Student: The target is a gamma-butyrobetaine hydroxylase-like N-terminal domain-containing protein from Roseobacteraceae.

Target sequence: MIDCLSATPDCRALIVEWKDGATSQLPAAMLRREARDAYSTRARIDHGEIKVADGLTITNLVQVGAAGVNVHFSDGHDRAVYPFVYLRELSDQYGNQLTTAAPQQRAG

Starting minibinder: GKRGYFKQTKKEVSLVLFAAKYDPDYSIKYDKKKKTYYLTENDKGKKYLYIIKLNKEGTYDVYLYEL

Folding the sequences together gives this model.
Amino acid sequence: MIDCLSATPDCRALIVEWKDGATSQLPAAMLRREARDAYSTRARIDHGEIKVADGLTITNLVQVGAAGVNVHFSDGHDRAVYPFVYLRELSDQYGNQLTTAAPQQRAG
Amino acid sequence: GKRGYFKQTKKEVSLVLFAAKYDPDYSIKYDKKKKTYYLTENDKGKKYLYIIKLNKEGTYDVYLYEL
């Protein structure tokens, strides 16, 4: 589903290169707000929202299983896991910010 | 003690469980007869229990306890 996962040079966004030729750029702050691990779920109950530090960056990317990524953030949160299909959904919600050189039919 | 209650959609529960599957600070048990997941969390020594029970609307009732 995914060819490559990387961060922008300033580490403020995740870059996803999809096998269908699309590219997505997903801001770290948005990813943190949309994290759906149990810790983040409890944080929303406690505070009504996920409080995102100014200047939040991505500090690590760890592939988990065949179809997900664990994203580590500069606020110390390291429990966020995003199935690749969820990353695609988030990309669709926030729009594709990059256009491929050879456009292909999008999945989904 | 009881810490809270909230509802989650099937999609939201699937995301929670996916993340927990790959994190050693979480464990998941499923009771098929009660259609209920028991998710435990170890947050730097603080222990939480999420009881995630399927309801008749097709969503989940989630009961959160701090242990």

Tutor: Every structure and binding effect here is a computed estimate, and none has been measured.

Student: What happens with Lys11 to Glu in the binder's helix?

Tutor: Computed binding goes down. Lys11 forms a salt bridge with the target's Glu89, and glutamate puts a like charge there instead, which probably repels it.

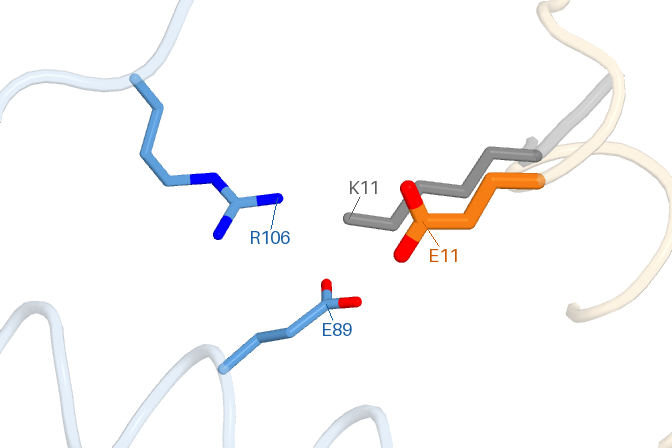
Lys11 to Glu near Glu89 and Arg106, with the old side chain gray, the new one orange and target residues blue. Each close-up shows one of several predicted models, with close polar atoms joined by dashes; some don't hold up in repeat predictions, and the text doesn't count them.

Student: And Arg3 to Gln with Ala19 to Ser?

Tutor: The modelled interaction gets much weaker. In the template, our best design so far, Arg3 pairs with the target's Asp46, while Ala19 in the helix rests against its Asp37 and Val81. The new design has no reliable bound structure, so neither replacement can be singled out.

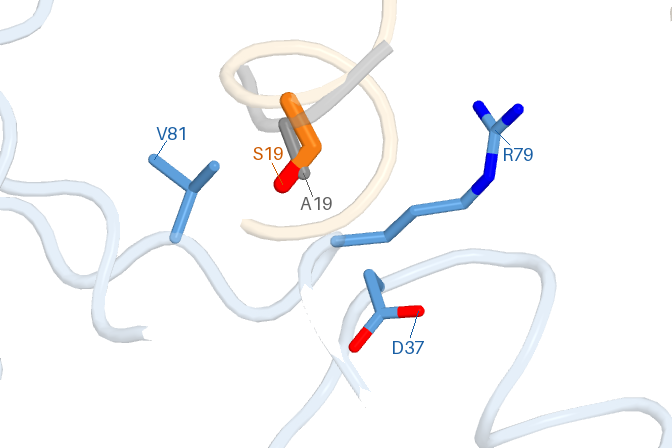
Ala19 to Ser, with target Asp37, Arg79 and Val81.

Student: What about Phe18 to Leu with Asp43 to Gly?

Tutor: Computed binding drops. Leucine keeps the helix against the target's Val81 and Pro83 but misses Gly68, which the ring reaches. Glycine, in the third strand, gives up a salt bridge to target Arg42 and most of the contact with Tyr39. Either loss could matter.

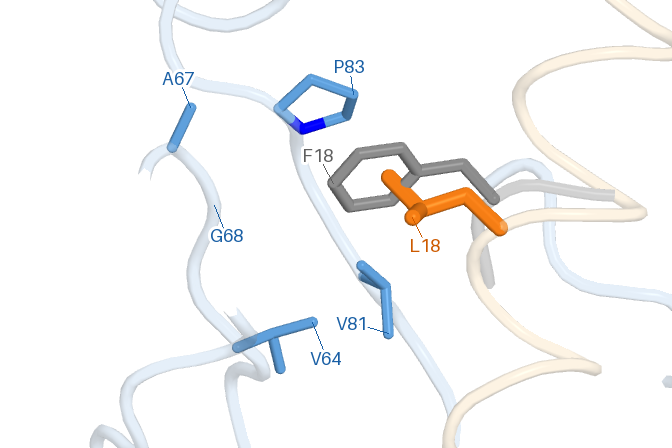
Phe18 to Leu, with target Gly68, Val81 and Pro83.

Student: Glu12 to Phe together with Glu41 to Ala?

Tutor: Computed binding falls sharply. In the template, Glu12 grazes the target's Arg36 and Glu41 pairs with its Arg42. Removing acids near arginines may be costly, but the prediction is too uncertain to show new contacts.

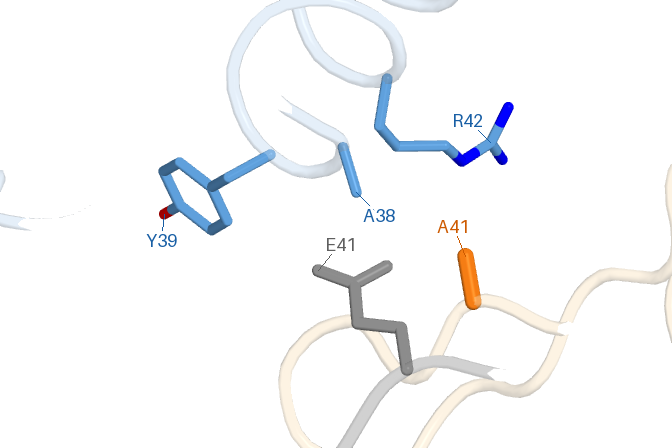
Glu41 to Ala, with target Ala38, Tyr39 and Arg42.

Student: How does Gln8 to Leu with Tyr22 to Phe fare?

Tutor: The modelled interaction gets stronger, and this design becomes the template. Leu8, in the first strand, packs against the target's Thr41, which glutamine only brushes. Phe22 stays on target Val64 without tyrosine's Gly65 contact. Both replacements put less polar groups against the target, which may help, though their shares are unknown.

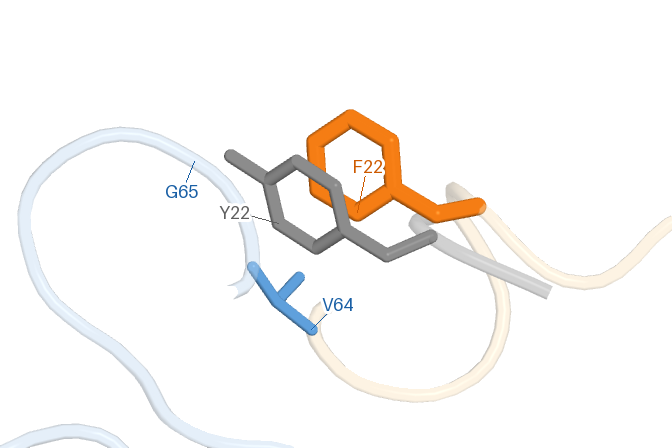
Tyr22 to Phe, with target Val64 and Gly65.

Student: What do Phe6 to Met and Lys47 to Glu do?

Tutor: Computed binding goes up, and both carry forward. Flexible Met6 lies against the target's Arg44 and Ile45, where the ring meets Thr41 and Ile45. The binder's Leu64 also reaches Ile45 and its Val16 gains a backbone hydrogen bond with target Arg36, though Leu8 leaves Thr41. Position 47 has no lasting contact either way, but its negative charge might suit this arginine-rich surface.

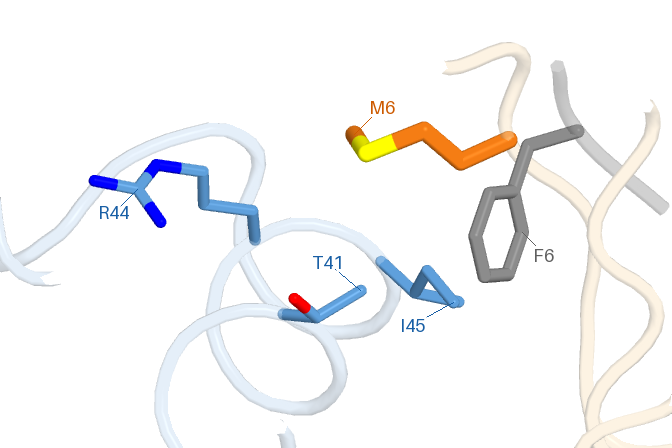
Phe6 to Met, with target Thr41, Arg44 and Ile45.

Student: Suppose we combine Met6 to Glu and Leu15 to Ala.

Tutor: The modelled interaction weakens greatly. Glu6 keeps the target's Ile45 but loses Arg44. Ala15 still meets its Arg36, Pro83 and Tyr86, presumably filling much less space. The binder also loses Lys11's salt bridge and Val16's backbone hydrogen bond, suggesting that the helix sits differently.

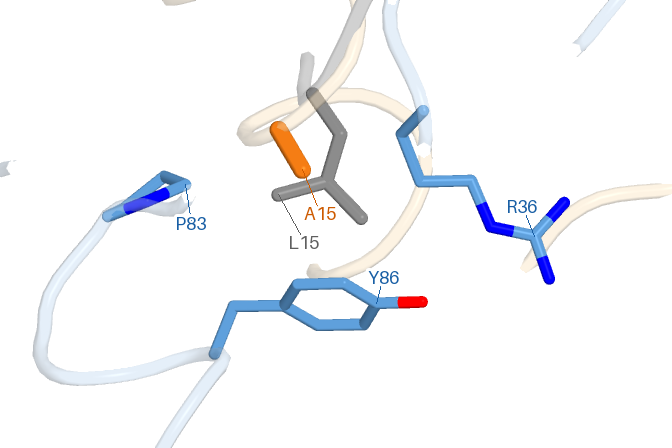
Leu15 to Ala, with target Arg36, Pro83 and Tyr86.

Student: And Ser14 to Ala alone?

Tutor: Computed binding is about the same, so the template stays. Neither side chain at this helix position touches the target consistently.

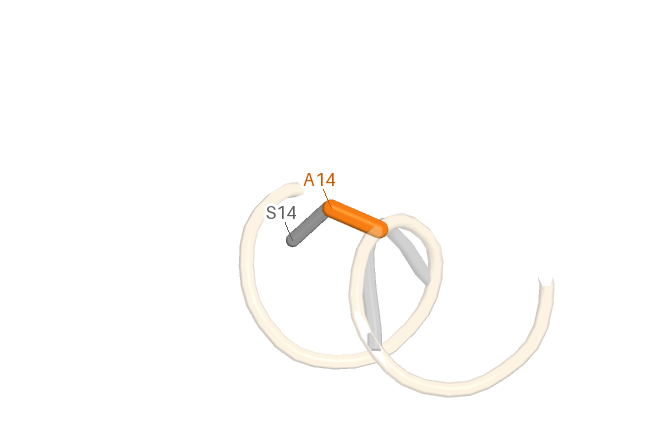
Ser14 to Ala, with no target residue close enough to draw.

Student: What about Tyr26 to Leu, in the second strand?

Tutor: Computed binding rises, making this the new template. Tyrosine packs against the target's Ala38 and Arg79, and hydrogen-bonds to Arg79 and the Tyr39 backbone. Leucine trades all that for packing on Tyr39, and the binder's Glu41 loses a salt bridge to Arg79. However, the binder's Asp23 now hydrogen-bonds to Tyr39 and nestles against both it and Arg79. Removing the ring plausibly lets this loop residue settle in.

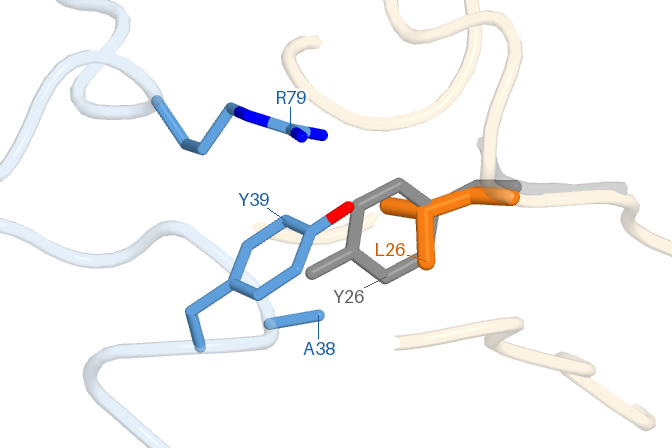
Tyr26 to Leu, with target Ala38, Tyr39 and Arg79.

Student: Leu15 to Ile with Leu26 to Gln?

Tutor: The modelled interaction is essentially unchanged, and we keep the template. Ile15 covers the same target residues as leucine, and Gln26 still rests on the target's Tyr39. Unless opposing effects cancel, position 26 seems to accept a polar side chain of moderate size too.

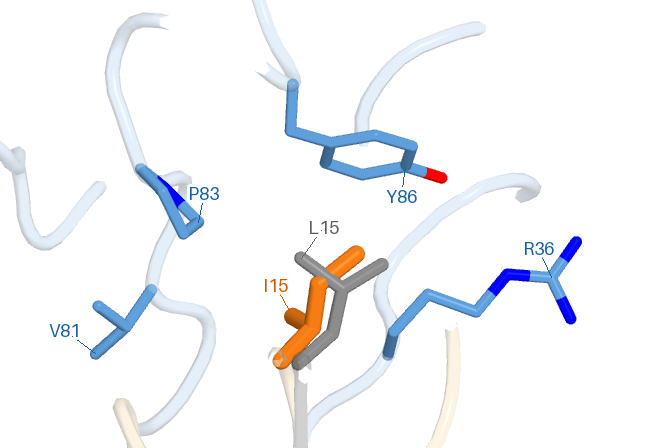
Leu15 to Ile, with target Arg36, Pro83 and Tyr86.

Student: How about Met6 to Tyr and Lys11 to Phe?

Tutor: Computed binding goes down. Tyr6 keeps methionine's target partners, Arg44 and Ile45, while Phe11 swaps the salt bridge for packing on the target's Tyr86 and Glu89. Rigid rings may fit these spots less comfortably, but the contacts don't settle the cause.

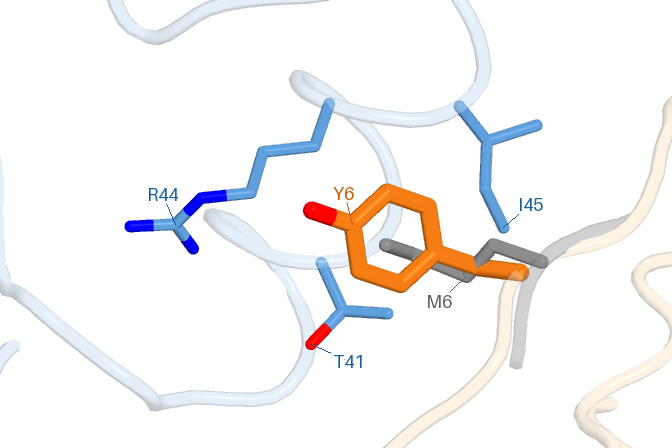
Met6 to Tyr, with target Thr41, Arg44 and Ile45.

Student: What comes of Leu15 to Asp with Asp23 to Trp?

Tutor: The modelled interaction gets weaker. Asp15 gains a salt bridge to the target's Arg36 but abandons Pro83 and Tyr86. Trp23 spreads over target Asn70, Arg79 and Val81 and bonds to the Arg79 backbone, yet loses aspartate's salt bridge and hold on Tyr39. The new contacts apparently fail to repay the old ones.

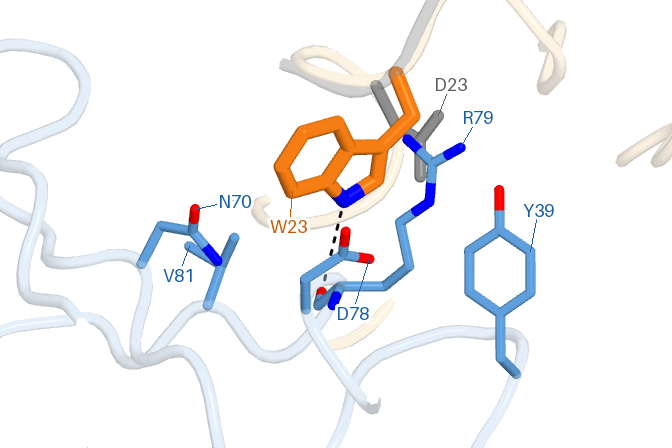
Asp23 to Trp, with target Tyr39, Asn70, Arg79 and Val81.

Student: And Phe18 to Gln plus Asp23 to Asn?

Tutor: Computed binding declines. Polar Gln18 retains only Pro83 from the target patch under the ring. Uncharged Asn23 loses the target's Tyr39 and hardly reaches Arg79. Lost nonpolar packing and lost charge pairing are both plausible causes.

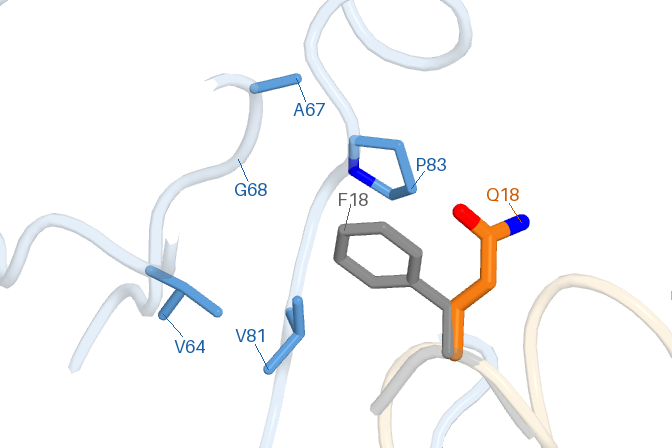
Phe18 to Gln, with target Gly68, Val81 and Pro83.

Student: What does Lys11 to Val do by itself?

Tutor: Computed binding holds roughly steady, and the template remains. Valine has no persistent target contact, so the salt bridge to the target's Glu89 looks dispensable. That suggests glutamate's earlier penalty comes from repulsion, and that phenylalanine's design suffers from something besides the missing bridge.

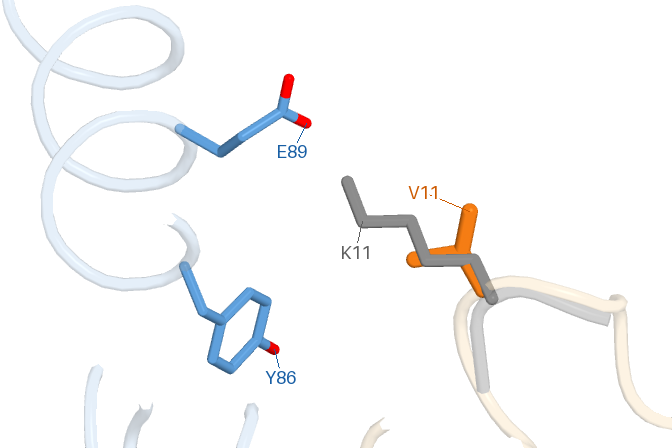
Lys11 to Val, with target Tyr86 and Glu89.

Student: What about Leu26 to Tyr with Leu64 to Ile?

Tutor: The modelled interaction becomes far weaker. Tyr26 returns to the target's Ala38 and Arg79, and the binder's Asp23 loses its grip on Tyr39, reversing the earlier gain. Ile64, in the fifth strand, keeps leucine's contacts with target Arg42 and Ile45. Its different branching may add to the large drop, though the contacts don't show how.

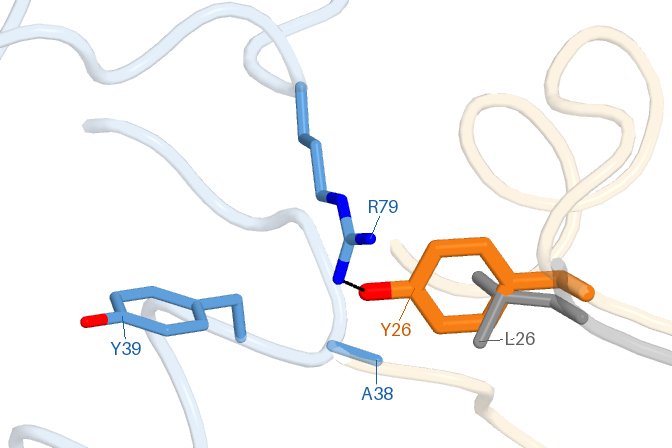
Leu26 to Tyr, with target Ala38, Tyr39 and Arg79.

Student: And Asp23 to Gly with Asp43 to Leu?

Tutor: Computed binding goes down. Gly23 lets go of the target's Tyr39 and Arg79, and the binder's Leu26 slips off Tyr39. Leu43 packs on Tyr39 but cannot pair with target Arg42. Both lost acids may contribute.

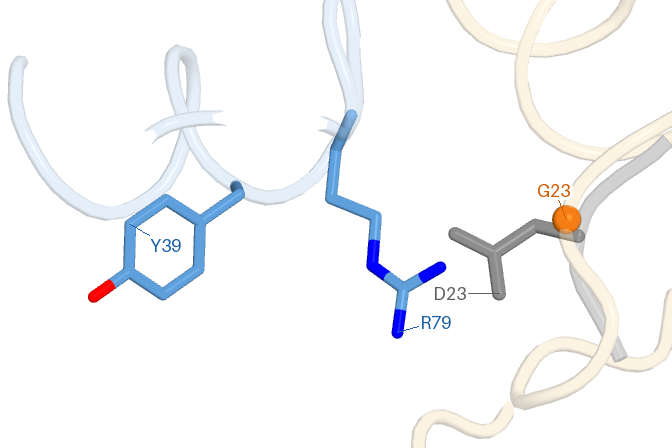
Asp23 to Gly, with target Tyr39 and Arg79.

Student: Which design is best overall?

Tutor: The one carrying Phe6 to Met, Gln8 to Leu, Tyr22 to Phe, Tyr26 to Leu and Lys47 to Glu. Its modelled interaction is far stronger than the starting design's, and the interface is confidently predicted.

Final sequence: GKRGYMKLTKKEVSLVLFAAKFDPDLSIKYDKKKKTYYLTENDKGKEYLYIIKLNKEGTYDVYLYEL

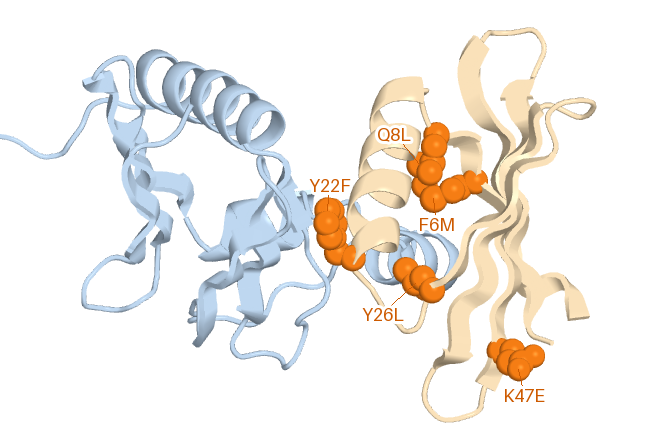
The whole final complex, with the target pale blue, the binder pale orange and side chains that differ from the start as orange spheres.

Student: So what does this target want from a binder?

Tutor: The predictions favor a nonpolar helix face: leucine or isoleucine at 15 against the target's Pro83 and Tyr86, Phe18 over its Gly68, Val81 and Pro83, small Ala19 by its Val81, and Phe22 on its Val64. From the binder's strands, Met6 and Leu64 cover target Ile45, and Tyr50 holds target Ala38 and Arg42.

They also favor acids facing the target's arginines: Asp23 and Asp25 at Arg79, Glu41 and Asp43 at Arg42, and Glu12 at Arg36. Position 26 suits a medium side chain that leaves Asp23 access to target Tyr39.

They disfavor glutamate at 11 and tyrosine at 26. Shrinking 15 or 18, making them polar, or removing those acids also looks costly, though that evidence comes only from paired replacements.